The target is the transcription factor Pcc1 from Candidatus Marsarchaeota group 2.

Target sequence: MVKWTLRVSLRVSSISEAVYLHKVLLPDLVETPRDLVFRQRVELNTLEVTVCDVNYRRLRSTIDEVLAHCDLLIRLERATQ

Starting minibinder: MSGEITLTVPIILRSPDGRRVALRARFRPGPREDEVVSATFKTFEEARQAVLAALDVLNERRRALEAEREAAQ

This is the structural model for those sequences.
Amino acid sequence: MVKWTLRVSLRVSSISEAVYLHKVLLPDLVETPRDLVFRQRVELNTLEVTVCDVNYRRLRSTIDEVLAHCDLLIRLERATQ
Amino acid sequence: MSGEITLTVPIILRSPDGRRVALRARFRPGPREDEVVSATFKTFEEARQAVLAALDVLNERRRALEAEREAAQ
């Protein structure tokens, strides 16, 4: 049985943008399926997202949703300027 | 046989001239620990697709390694 660990570091243009993504992503993307672990942290202008799962399809779908949400949120934030 | 696959993706969002993203993968106990895939992204959508493609390649490699080990018993 293979355990997957996916770590994505998103470096954005500003600290406030990274903090914005961190705040908005957390409530919408937290899952409780067995064996899936989801963590977020922000450091300066970088948001790090970590997903751990033994189920490849679930891990892939989770990160796909995370990245799609990040893309949408960044577009919306920049459009309101 | 236990194993762990770690994929680390630094994504840097820039204006149209984009920066390369170094994708680093570690497959344990597989034969490839640090695999770097360099890509230039102009949009977040391209970066997202690159991450998904890298995951699919690593999963194919994992499946091949498992099949090889079962055949070598």

All structures and outcomes here are a model's predictions, plausible but not checked by experiment.

## Variant 1: N59L/R62M

With N59L/R62M, predicted affinity is lower than for the starting design, our first parent. In the binder's first helix, N59 lies against target W4 and Y56, and R62 against target V2 and W4. The hydrophobic replacements leave the model unsure where the binder sits, so neither swap can be singled out.

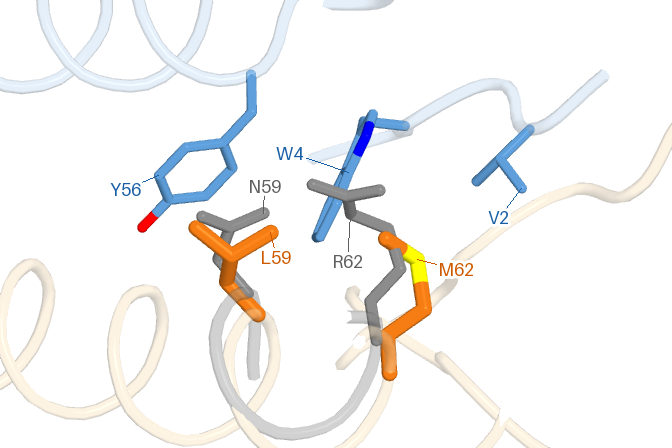
N59L/R62M beside target V2, W4 and Y56, with old side chains in gray, new ones in orange and target residues in blue. Here and below, any dashes link polar atoms that lie close in one sampled model; the description keeps to bonds found in a majority of the models.

## Variant 2: R48L/L55N

R48L/L55N makes a far poorer predicted binder. In the parent's helix, R48 forms a salt bridge with target D64, while L55 nestles among target W4, L6, Y56 and L59. The variant has no reliable placement. Losing the charge pair, putting an amide in a greasy patch, or both could be responsible.

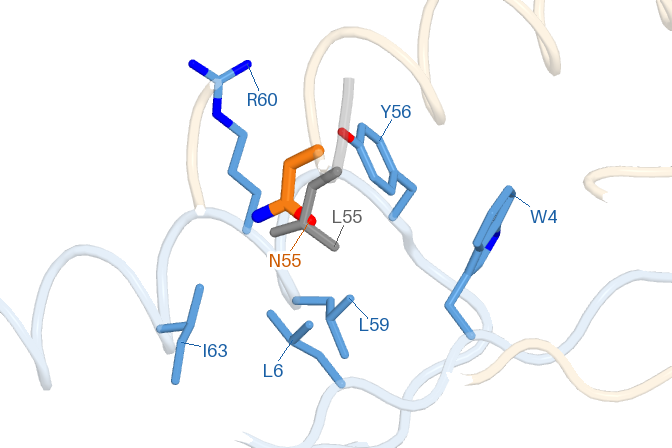
L55N among target W4, L6, Y56 and L59.

## Variant 3: E45Q/L55A

The pair E45Q/L55A is expected to hurt. Glutamine removes a negative charge near target D71, which should ease any repulsion, but alanine gives up most of the side chain that fills the hydrophobic patch. Lost packing may dominate, though the modelled complex is too uncertain to tell.

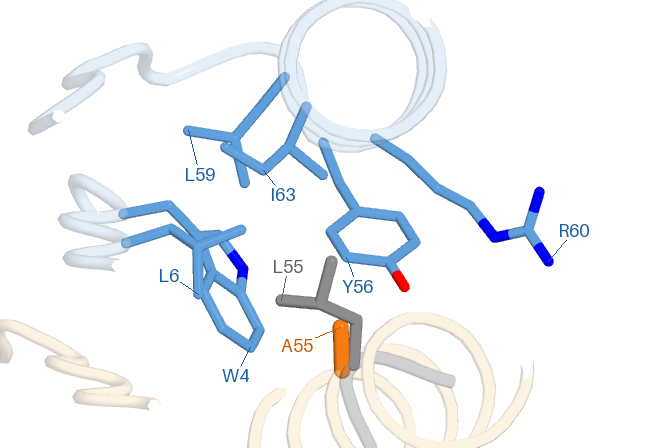
L55A with target W4, L6, Y56 and L59 around it.

## Variant 4: E45A

E45A leaves predicted affinity about the same, so the parent stays. Alanine removes the like charge beside target D71 and only grazes that residue. The repulsion apparently costs little.

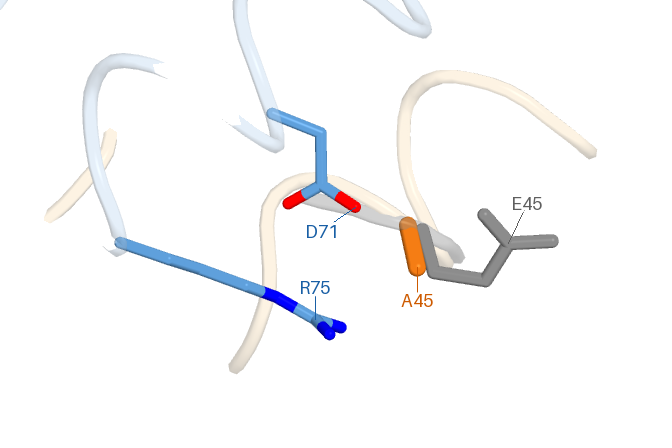
E45A near target D71 and R75.

## Variant 5: L55K/L58G

After L55K/L58G, predicted affinity is far lower. Lysine brings a charge to the hydrophobic patch, while glycine removes a side chain that rests on target W4 and tends to loosen helices. Either could explain why the model cannot settle on a bound arrangement.

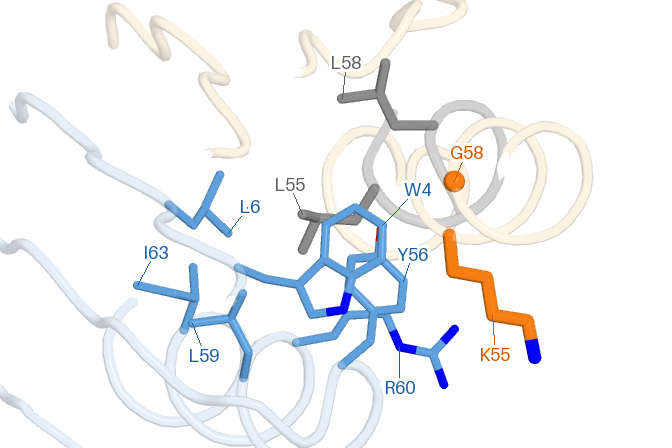
L55K/L58G facing target W4, L6, Y56 and L59.

## Variant 6: G3L/L13E

G3L/L13E is superior by the score and becomes the parent. The binder's first strand pairs with a target strand through backbone hydrogen bonds, and that pairing, or register, now slides by four residues. Binder G3 bonds to target K3 in the old arrangement. L3 instead bonds to target T5 and R7 and leans on L6, taking over the role of binder L7.

Binder M1 likewise replaces I5 against target W4. At the other end, binder position 13 loses its backbone bond to target R11, and the glutamate finds no lasting partner. Leucine may anchor the new register, but the two swaps are not tested separately.

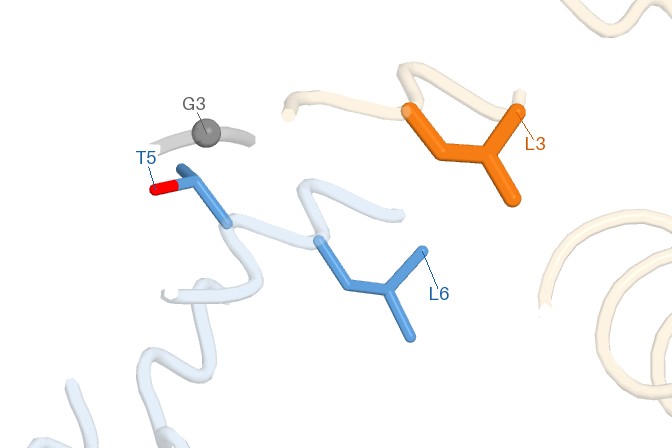
G3L beside target T5 and L6, with the old binder overlaid on the new pose.

## Variant 7: F44P

F44P is expected to hurt badly. The phenylalanine reaches from the binder helix to target L10, L67, D71 and I74, whereas proline touches only D71. The binder shifts, and its M1 lets go of the target strand. Proline removes a broad hydrophobic surface and may also distort the helix.

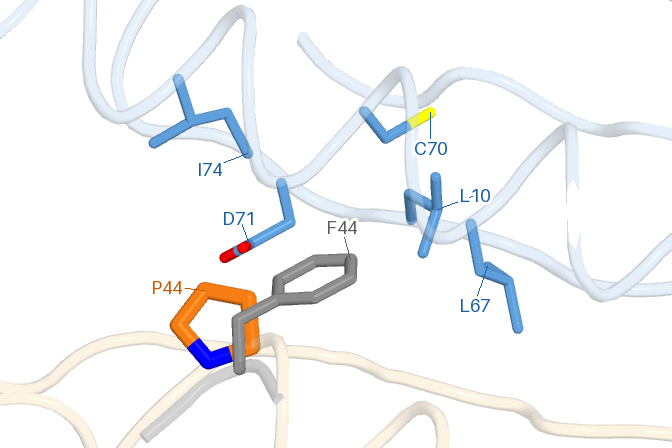
F44P opposite target L10, L67, C70, D71 and I74.

## Variant 8: L3H/N59M

L3H/N59M gives a much poorer predicted binder. Methionine keeps the asparagine's contacts with target W4 and Y56, but the strand slips toward its starting register: binder H3 bonds to target K3, and binder L7 returns to target L6. This suggests that the more polar histidine is a weak substitute for leucine, although N59M may contribute.

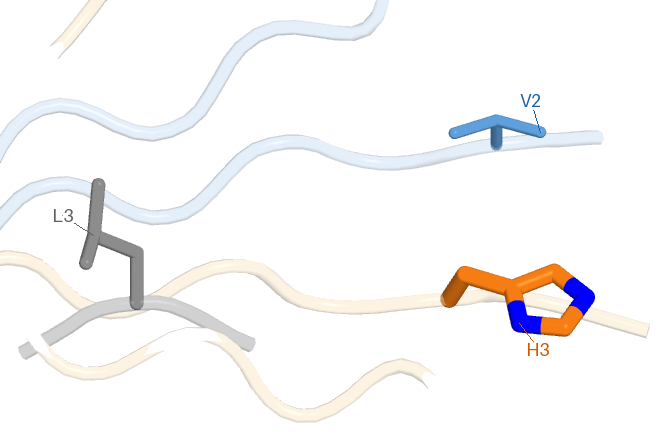
L3H near target V2, with the old binder overlaid on the new pose.

## Variant 9: E45A

Tried on the current parent, E45A again makes no real difference to predicted affinity and is not kept. Glutamate and alanine both merely brush target D71, as expected of a peripheral position.

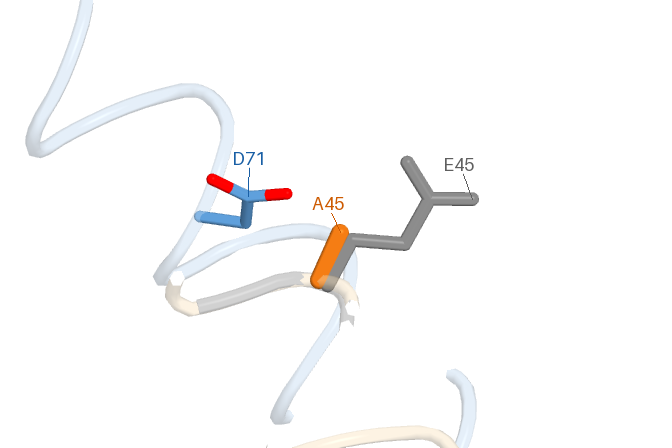
E45A next to target D71.

## Variant 10: N59E

With N59E, predicted affinity is higher, and the swap is carried forward. Asparagine at this helix position rests against target W4 and Y56. Glutamate stays against Y56 and forms a hydrogen bond to W4. A carboxylate is a good acceptor for tryptophan's ring NH, which plausibly explains the gain.

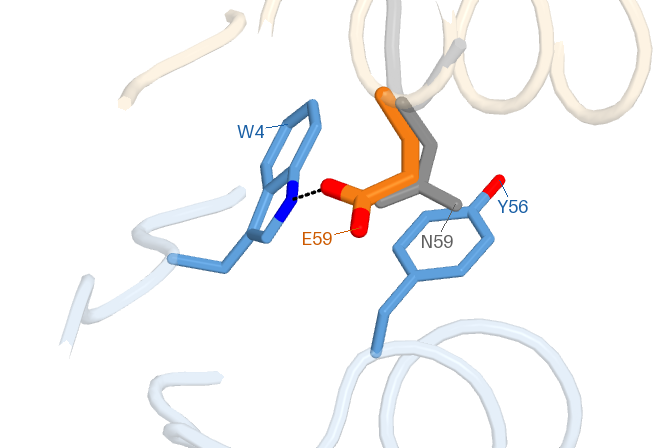
N59E alongside target W4 and Y56.

## Variant 11: L52A

L52A is far inferior by the score. The leucine, midway along the binder helix, lies across target R60 and D64, while alanine only skims target Y56 and R60. Binder V9 also loses contact with target L10, and binder L55 with target L59. Even charged residues have carbon stems to pack against, and leucine's bulk there seems to steady the wider interface.

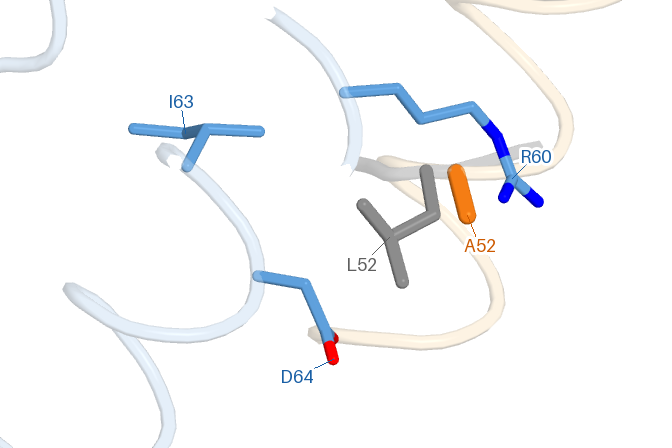
L52A across from target R60, I63 and D64.

## Variant 12: S2N/L3F

S2N/L3F yields a poorer predicted binder. Binder position 2 goes from faint contact to nothing steady. Binder F3 lies against target W4 instead of L6, keeping the backbone bond to T5 but losing the one to R7. Binder L55 and L58 lose some packing too. The ring may fit leucine's site badly, though S2N cannot be ruled out.

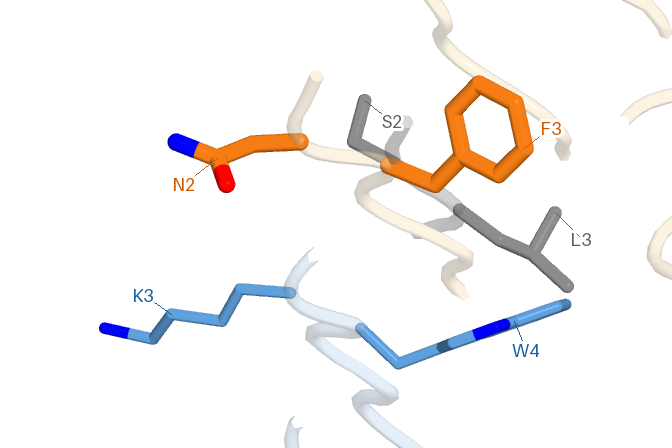
S2N/L3F by target K3 and W4, with the old binder overlaid on the new pose.

## Variant 13: V51I

V51I is expected to help, and this variant becomes the parent. Both side chains reach from the binder helix to target L67, so the contacts alone do not explain the gain. Isoleucine's extra carbon may fill the space more snugly.

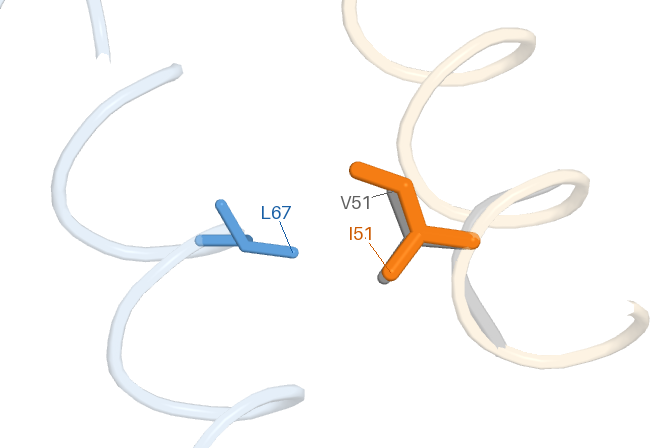
V51I against target L67.

## Variant 14: L3E

L3E sends predicted affinity far lower. Glutamate leaves target L6 and bonds to the backbone of target M1 and K3. Binder I5 and L7 fall back onto target W4 and L6, and the binder's own M1 loses its hold. A charge probably suits the site beside L6 poorly, favoring the starting register.

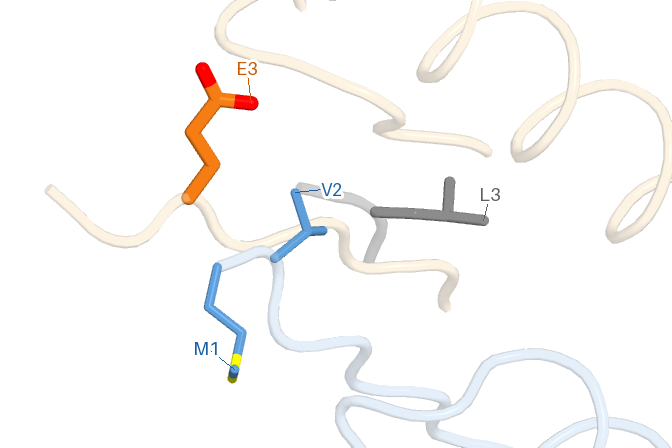
L3E near target M1 and V2, with the old binder overlaid on the new pose.

## Variant 15: I5A/L7N

I5A/L7N is a much poorer predicted binder. In the parent, these strand residues form backbone bonds with target R7, S9 and R11, and L7 also touches target L10. Neither replacement keeps a stable contact, and the binder sits differently altogether. Alanine and asparagine both favor strands less, a likely reason that side-chain swaps undo backbone pairing.

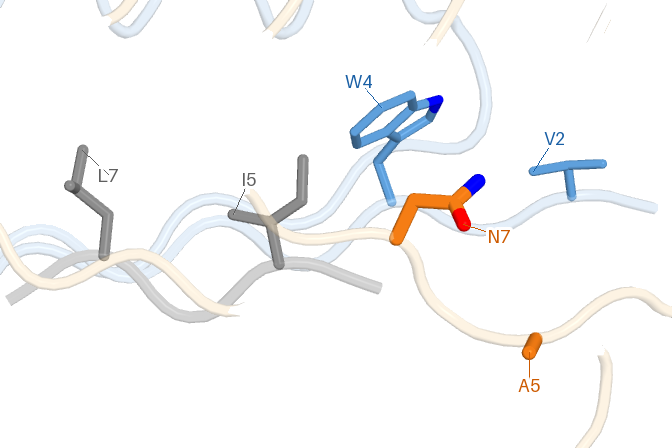
I5A/L7N with target V2 and W4, the old binder overlaid on the new pose.

## Variant 16: L52D

L52D is expected to hurt severely, and the model finds no convincing placement. Aspartate could in principle pair with target R60, but it is shorter than leucine and would bring a negative charge near target D64. As with L52A, the result points to a need for hydrophobic bulk.

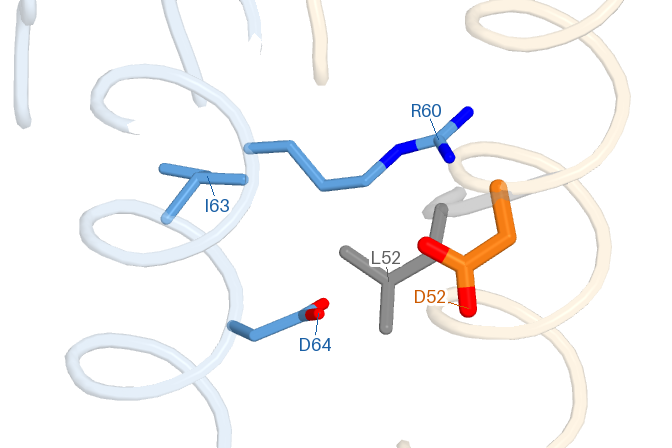
L52D beside target R60, I63 and D64.

## What the predictions favor

The best design is variant 13, which carries G3L/L13E/V51I/N59E and is a far better predicted binder than the starting design.

Final sequence: MSLEITLTVPIIERSPDGRRVALRARFRPGPREDEVVSATFKTFEEARQAILAALDVLEERRRALEAEREAAQ

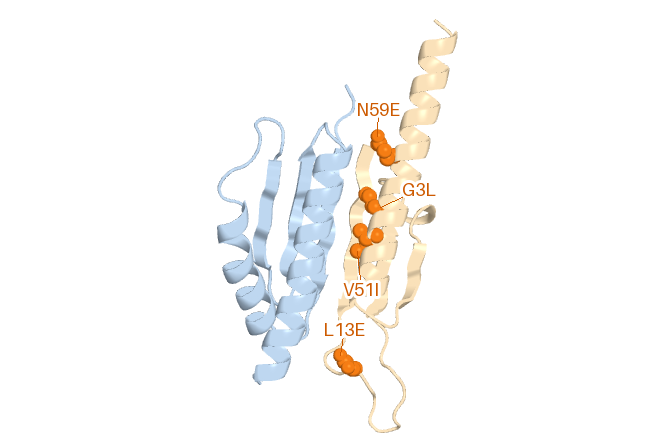
The final complex, with the target in pale blue, the binder in pale orange and side chains that differ from the start as orange spheres.

The predictions favor a binder that holds Pcc1 with both a strand and a helix. Binder residues 1, 3, 5, 7 and 9 pair with the target backbone from K3 to R11. The preferred register has leucine at binder position 3 against target L6, with hydrophobic, strand-friendly residues at binder positions 5 and 7.

The binder helix does best with substantial hydrophobic side chains: F44 against target L10, L67 and I74, I51 against target L67, L52 across target R60 and D64, and L55 and L58 around target W4. Binder E59 adds a hydrogen bond to that tryptophan. Binder R48 and D56 form salt bridges with target D64 and R60, though neither is tested alone, while the charge at binder position 45 seems to matter little.

On the binder, the predictions argue against glutamate at 3, proline at 44, and small or acidic residues at 52. With less certainty, because the swaps come in pairs, they also discourage rings at 3, small or polar residues at 5 and 7, and shrinking L55 or making it polar.